The target is a RidA family protein from Pseudomonadota.

Target sequence: MSDIQRLRSGARASQVVISGQRIETAGLVAKCTDKGITEQTSCVLEQLEQLLEEAGADKNRIIRVQIWLANMQDFEAMNQVYDAWVKEIDKPARACVGAQLATPDYLIEIQATAVVN

Starting binder: HKSKKSKEFEEKYKELLKEVEELLDEGLELVYYILEHNKLSDEEFKEFEQLASDFKYIQKNLEYIDDAKLEDIREILKRKIKKLKEFKENN

Predicted structure:
């Protein structure tokens, strides 16, 4: 309760909130929005790893992943990247659903919960 | 409650929002100009329609966009405007 840390805070949200041992990220979208789903998924997962490292964790510490796809037809292509990314770790709880994202250029948005090391 | 740091974030957000609004206005102006003055192939017209739709979509939803995404959207809009200018100049 008294030990809530926030990283990369803006006007409406922080990119990371740490409460005790629990880490919550904001929804992450790709920087490479001129690329297709394979590259956007890779870009977002790399951002997630960076944020988790800043928060004192890594991808092995993820307990929950929420994925939003602009088009559910991208599900298999996204999973090719995602499955390789989680191949060597214990799998987090996951939900993947379709949603209208902030701009049509975003094909994927990912939010994660983790615990510090 | 607003801290000094929170007020700084709000001011940055307002400035960024204004830049995005100006880019949206510029893009929509180009869209209307191209519709009235340019001849596009069928393939070009499909790409152009998508660009026009993107500007309308972003404009409609602008007030619901977090500041972290607004910086990216500014750059996305700059790229779309560059593409619209190419349509204008090449046709």
């Amino acid at each position: 309760m008294s030990d809530i840390q926030r990283l990369r805070s803006g006007a409406r949200a922080s990119q990371v909130v740490i409460s005790g041992q629990r880490i919550e990220t904001a929804g992450l979208v790709a920087k490479c929005t001129d690329k297709g789903i394979t590259e956007q998924t890779s870009c977002v997962l790399e951002q997630l790893e960076q944020l988790l490292e800043e928060a004192g964790a890594d991808k092995n510490r993820i307990i929950r992943v929420q994925i939003w796809l602009a088009n559910m037809q991208d599900f298999e292509a996204m999973n090719q990247v995602y499955d390789a990314w989680v191949k060597e770790i214990d799998k987090p709880a996951r939900a993947c659903v379709g949603a209208q994202l902030a701009t049509p250029d975003y094909l994927i948005e990912i939010q994660a919960t983790a615990v510090v090391n | 409650h607003k801290s000094k740091k929170s007020k700084e974030f709000e001011e940055k957000y307002k400035e960024l929002l204004k830049e995005v609004e100006e880019l949206l206005d510029e893009g929509l102006e180009l869209v209307y100009y191209i519709l009235e003055h340019n001849k596009l192939s069928d393939e070009e017209f499909k790409e152009f329609e998508q660009l026009a739709s993107d500007f309308k979509y972003i404009q409609k939803n602008l007030e619901y966009i977090d500041d972290a995404k607004l910086e990216d959207i500014r750059e996305i809009l700059k790229r779309k405007i560059k593409k619209l200018k190419e349509f204008k100049e090449n046709n």

Every structure and every verdict on binding here comes from computation, not measurement.

Should the binder changes p.Ile58Ala and p.Ile76Met give worse binding than the incumbent, our best design so far and for now the starting one? Yes, the prediction is worse. Ile58, in helix 2, rests on target Thr103, and Ile76, in helix 3, on target Thr33 and Asp105. Shortening one branched side chain and making the other more flexible may loosen that fit, but the variant cannot be placed reliably, so its contacts are unknown.

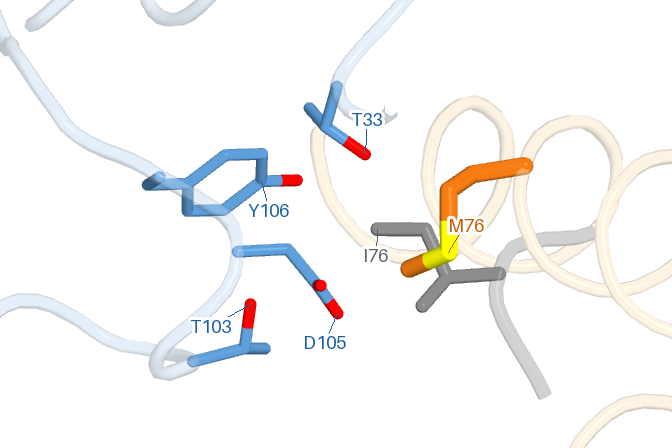
The p.Ile76Met change near target Thr33 and Asp105, with the old side chain gray, the new one orange and target residues blue. In every panel, a dashed line is a polar contact in that particular model; the text goes by what most predictions agree on, which may be fewer bonds.

Is the variant with p.Tyr57Asn and p.Glu63Trp, both in helix 2, predicted to bind more strongly? No, more weakly. Binder Tyr57 lies against target Gln100, Thr103 and Pro104, and hydrogen-bonds to Gln100 and the Leu101 backbone. Binder Glu63 only grazes target Arg12. Asparagine lacks the ring's reach and surface, a plausible cost, though again no dependable pose emerges.

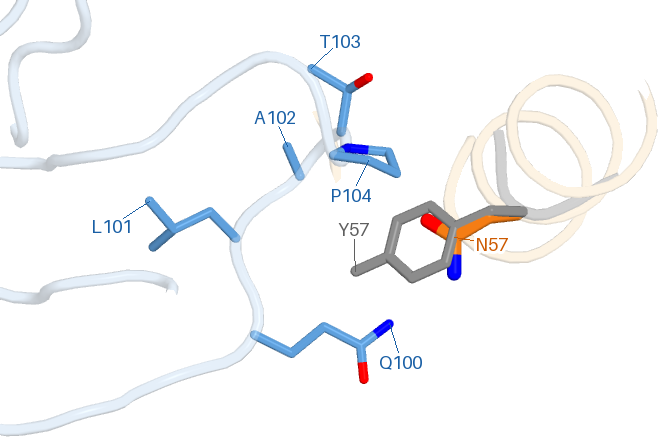
The p.Tyr57Asn change beside target residues Gln100 to Pro104.

Are p.Phe9Ala, p.Ile58Val and p.Asp72Gly going to make binding worse? No, the prediction is far better, and this becomes the incumbent. In helix 1, Ala9 keeps phenylalanine's contacts with target Gly10 and Ala11 but lets go of Ser9. Val58 still meets target Thr103, while Gly72 in helix 3 gives up a salt bridge to target Lys31.

Elsewhere, binder Asp66 pairs with target Arg12, binder Lys69 leaves target Tyr106 and bonds to the target's Gly27 backbone, and binder Ile73 reaches target Thr103. Smaller side chains may let the helices settle more comfortably, but no single change can take the credit.

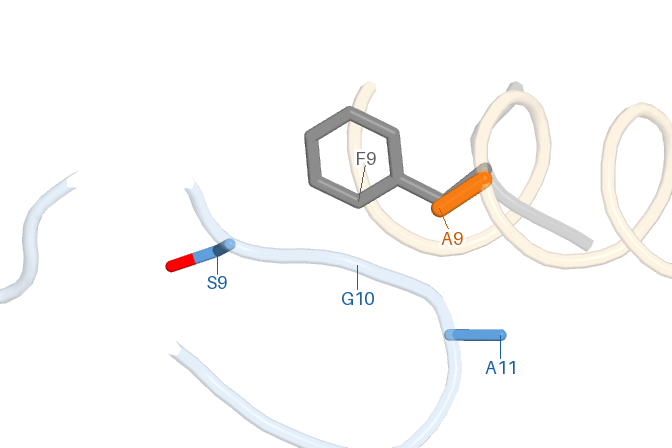
The p.Phe9Ala change beside target Ser9, Gly10 and Ala11.

Do p.Gly27Ala and p.Ala68Glu make a better binder? No, it is predicted to be on par, and neither is kept. Binder position 27, in helix 1, stays clear of the target. In helix 3, Glu68 leans on target Gln15, which alanine only brushed. Other contacts come and go, including the loss of binder Asp66's salt bridge, perhaps cancelling any gain.

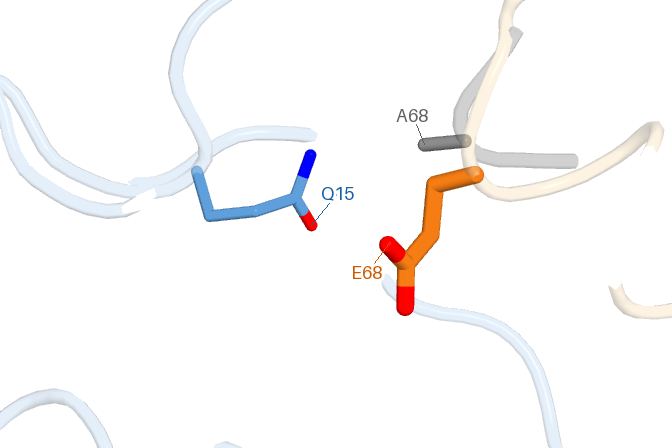
The p.Ala68Glu change beside target Gln15.

Is p.Ser6Gln with p.Gly27Ala likely to strengthen binding? Yes, in the prediction, and both are carried forward. From helix 1, Gln6 hydrogen-bonds to the backbone of target Ala11, where serine made no lasting contact, and binder Tyr13 settles against target Arg12. Ala27 remains off the interface, though alanine may steady a helix. Its part in the previous tie suggests that glutamine's reach matters more, without proving it.

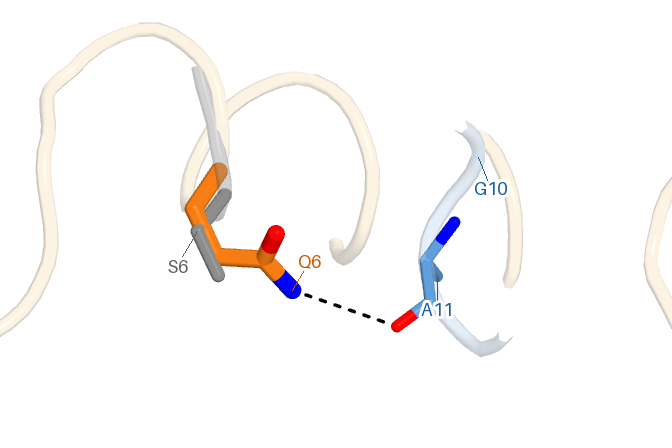
The p.Ser6Gln change beside target Gly10 and Ala11.

With p.Tyr57Leu and p.Arg79Leu, does the binder hold more tightly or more loosely? More loosely, by prediction, so the incumbent stays. Leu57 only skims target Gln100 and Pro104 and loses the bond to the Leu101 backbone. In helix 3, Leu79 trades arginine's hydrogen bond to target Thr33 for a faint touch on Asp34. Leucine has no polar group to replace either bond.

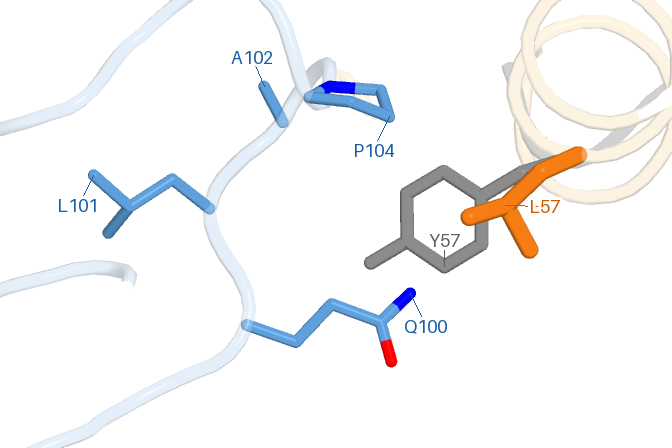
The p.Tyr57Leu change near target Gln100, Leu101 and Pro104.

Should p.Asp54Asn and p.Asp67Tyr leave us worse off? Yes, predicted binding is far worse. Position 54 in helix 2 touches target Pro104 either way. Asp67, at the start of helix 3, nestles against target Gly10 and Ala11 and bonds to the backbone of Ala11 and Arg12. Tyrosine keeps none of this, and binder Tyr13 and Glu63 also lose hold of that loop. A compact carboxylate probably suits this backbone far better than a bulky ring.

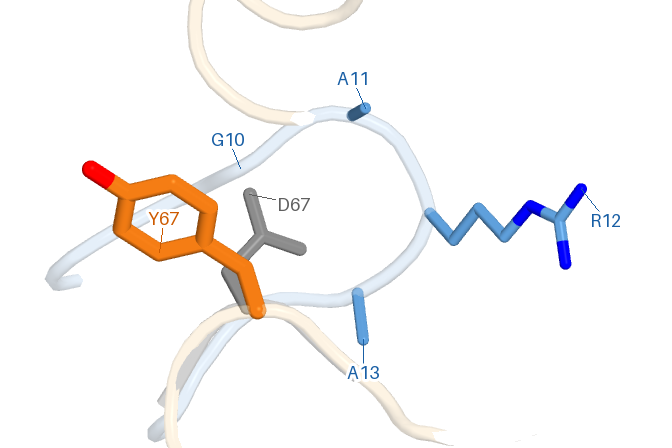
The p.Asp67Tyr change beside target residues Gly10 to Ala13.

Is a variant with p.Lys4Pro, p.Glu11Lys and p.Glu63Asp predicted to bind more strongly? No, it appears comparable and is set aside. Binder positions 4 and 11, in helix 1, make no stable target contact before or after. Position 63 bonds to target Arg12 through its own backbone, which aspartate offers just as glutamate does.

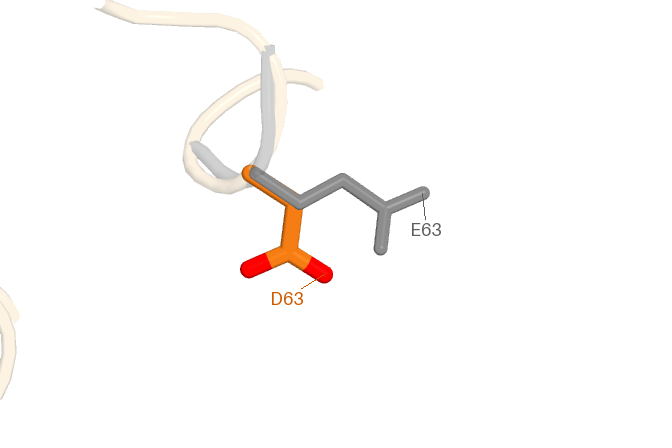
The p.Glu63Asp change, with no target residue close enough to draw.

Are p.Lys69Thr and p.Lys80Arg, both in helix 3, going to weaken binding? Yes, the predicted loss is large. Binder Lys69 stretches along target Val29 and Tyr106, bonds to Gly27 and Tyr106, and forms a salt bridge with Glu109. Short, uncharged threonine merely brushes target Ala102 and Tyr106. Arg80 preserves the salt bridge to target Asp105, making position 69 the likelier cause.

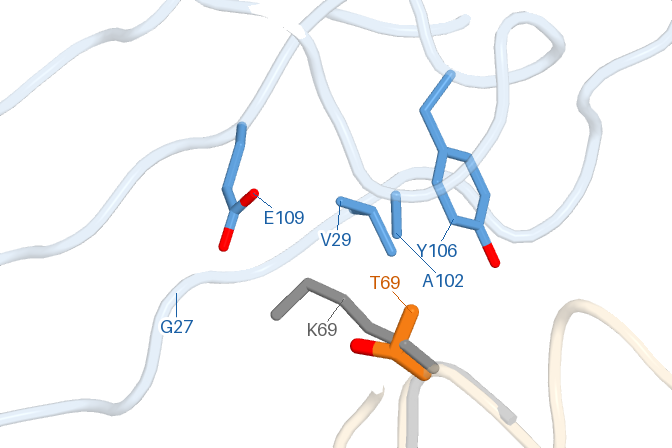
The p.Lys69Thr change near target Val29, Tyr106 and Glu109.

Do p.Glu10His and p.Tyr13Phe, in helix 1, give a better binder? No, a poorer one is predicted. His10 sits more firmly on target Ala11 than glutamate did, but Phe13 keeps only Ala11 and loses Arg12. Tyrosine's hydroxyl may help it lie beside that polar arginine.

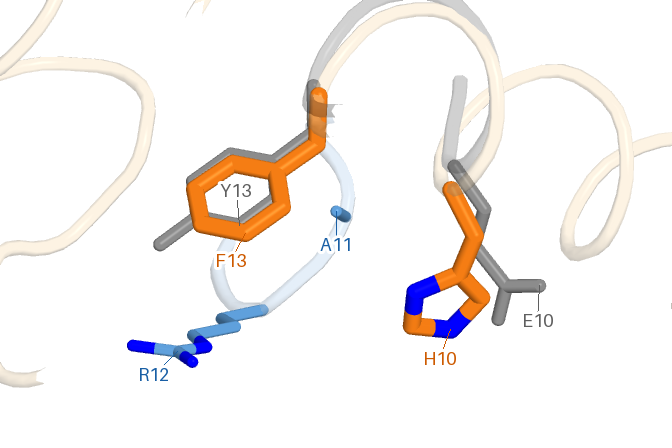
The p.Tyr13Phe and p.Glu10His changes beside target Ala11 and Arg12.

Are p.Ala9Gln and p.Ile65Gln likely to strengthen binding? Yes, the prediction improves, giving a new incumbent. Gln9 covers target Gly10 as well as Ala11. In the loop between helices 2 and 3, position 65 exchanges contact with target Ala102 for a bond from its own backbone to target Arg12.

Binder Tyr13 and the Tyr64 backbone now bond to that arginine too, and binder Asp66 meets target Ala13. This network apparently outweighs the hydrogen bonds that binder Gln6 and Lys69 give up, though the two changes cannot be judged separately.

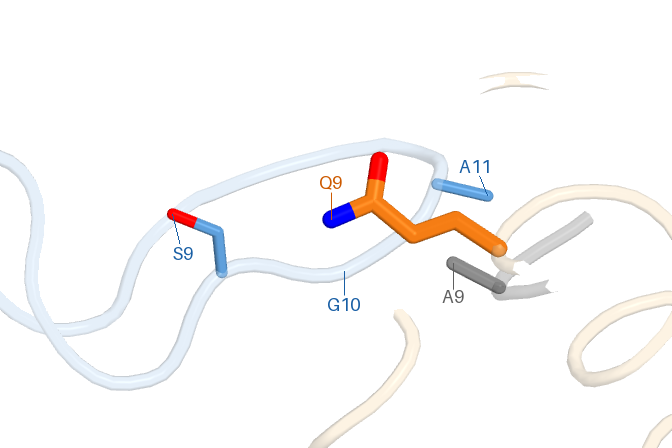
The p.Ala9Gln change beside target Ser9, Gly10 and Ala11.

Would p.Tyr57Glu with p.Lys69Glu tighten or loosen the complex? It is predicted to loosen it greatly. Glu57 retains just a trace of contact with target Gln100. Glu69 leaves target Val29 and puts a negative charge beside target Glu109, so an attraction presumably becomes a repulsion.

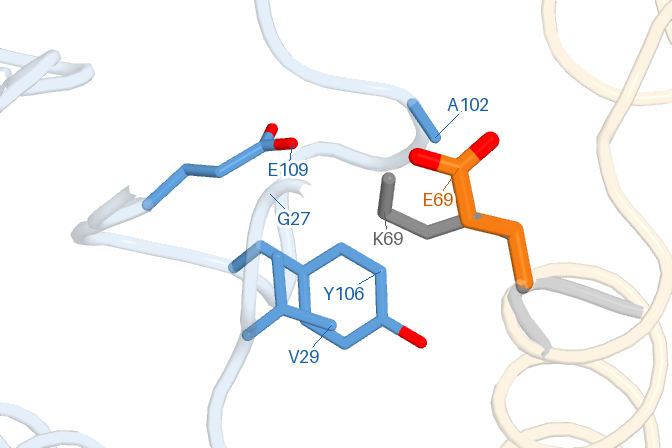
The p.Lys69Glu change near target Val29 and Glu109.

Should p.Gln65Gly, p.Asp67Ser and p.Ala68Lys bind worse than the incumbent? Yes, far worse in the prediction. Gly65 loses the backbone bond to target Arg12, perhaps through added flexibility, and Lys68 only grazes target Gln15, as alanine did. Ser67 drops all of aspartate's contacts, so smallness alone seems insufficient there.

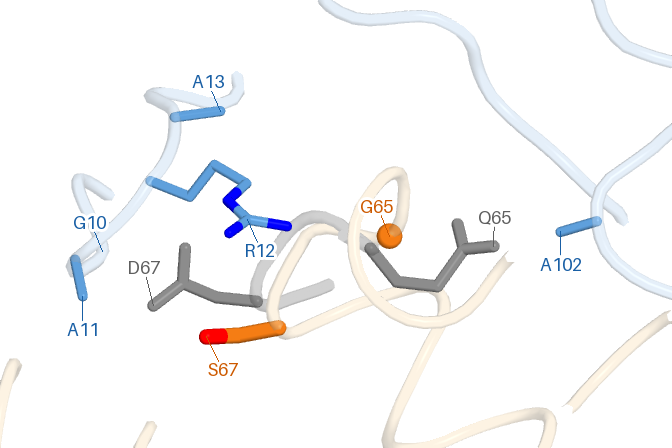
The p.Asp67Ser and p.Gln65Gly changes near target Gly10, Ala11 and Arg12.

Is the variant with p.Glu63Lys and p.Gln65Ile predicted to bind more strongly? No, much more weakly. Ile65 returns to target Ala102, and binder positions 63, 64, 65 and 67 all lose their bonds to target Arg12. Isoleucine was tolerated in earlier incumbents, so the size of the drop may reflect Lys63 bringing positive charge near that arginine.

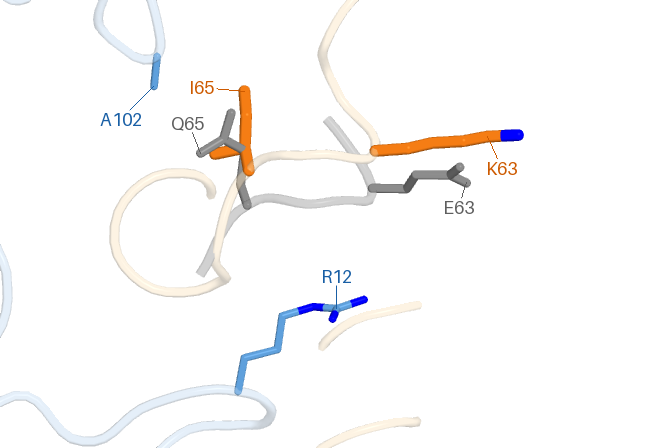
The p.Gln65Ile and p.Glu63Lys changes near target Arg12 and Ala102.

Are p.Val58His, p.Arg79Tyr and p.Lys80Arg going to make binding worse? Yes, much worse, as computed. His58 keeps valine's contact with target Thr103 and adds a hydrogen bond to Asp105, and Arg80 keeps its salt bridge. But Tyr79 touches target Thr33 without arginine's bond, and binder Tyr57 loses target Gln100 and Leu101. The larger histidine may be crowding its neighbour.

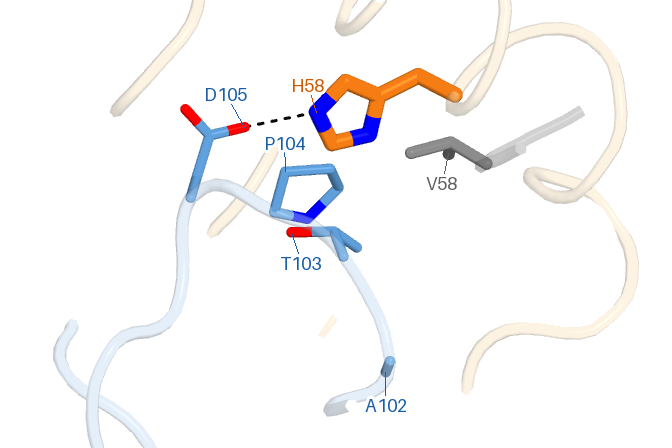
The p.Val58His change beside target Thr103 and Asp105.

Do p.Gln65Tyr and p.Arg79Ser make a better binder? No, the prediction is poorer. Tyr65 keeps the backbone bond to target Arg12 and adds both packing and a hydrogen bond at target Ala102. However, short Ser79 no longer reaches target Thr33, and binder Tyr13 and Tyr57 each lose a hydrogen bond, which may outweigh the gain.

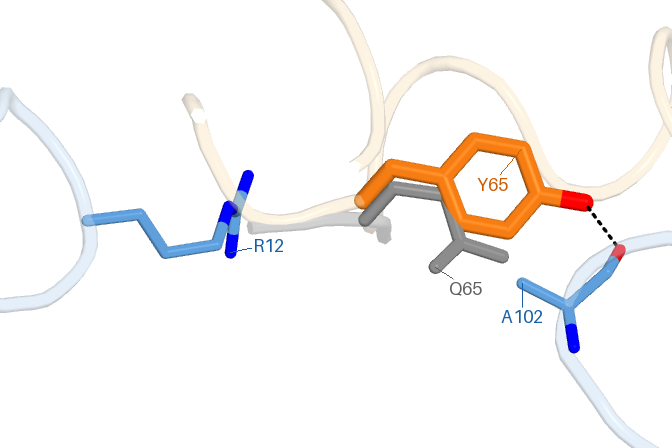
The p.Gln65Tyr change near target Arg12 and Ala102.

Are p.Tyr57Lys and p.Glu63Leu likely to strengthen binding? No, they are predicted to weaken it. Leu63 preserves the backbone bond to target Arg12, whereas Lys57 holds none of tyrosine's contacts with target Gln100, Leu101 and Pro104. Length apparently cannot substitute for the ring.

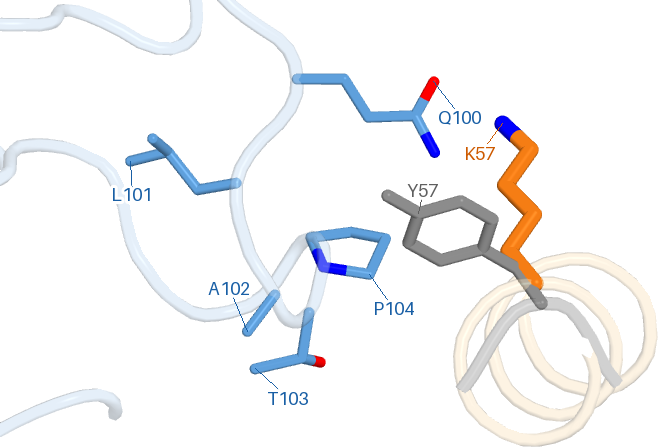
The p.Tyr57Lys change beside target residues Gln100 to Pro104.

The best design overall is therefore the incumbent, carrying p.Ser6Gln, p.Phe9Gln, p.Gly27Ala, p.Ile58Val, p.Ile65Gln and p.Asp72Gly. Its interface is modelled with confidence, and its predicted binding is far better than the starting binder's.

Final binder: HKSKKQKEQEEKYKELLKEVEELLDEALELVYYILEHNKLSDEEFKEFEQLASDFKYVQKNLEYQDDAKLEGIREILKRKIKKLKEFKENN

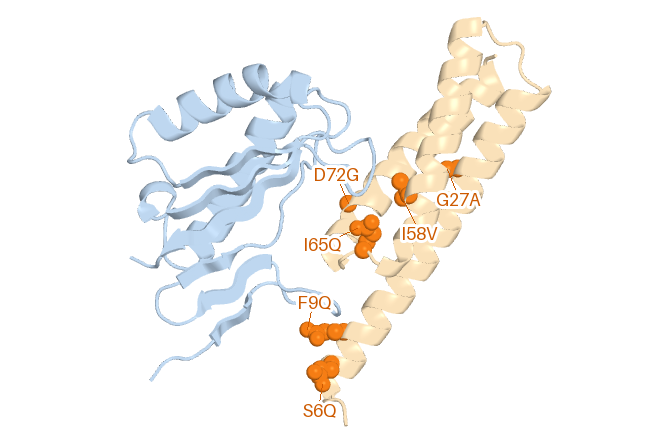
The whole final complex, with the target pale blue, the binder pale orange and side chains that differ from the start as orange spheres.

What, then, does this target want? Since changes always came in groups, the answer for each position is an inference. At the target's Gly10 to Ala13 loop, the predictions favor a binder with glutamine at 9, tyrosine at 13, aspartate at 67, and backbone at 63 to 65 presented to target Arg12, with glutamine at 65. Along target Gln100 to Asp105, they favor the ring and hydroxyl of binder Tyr57 beside a compact, branched Val58.

On the binder's helix 3, they favor Lys69 reaching target Glu109, Ile76 against target Thr33 and Asp105, Arg79 bonding to that threonine and Lys80 pairing with that aspartate. They argue against replacing binder Tyr57 or Asp67, shortening or reversing the charge at 69, placing positive charge at 63, and gaining a new contact at the expense of established hydrogen bonds.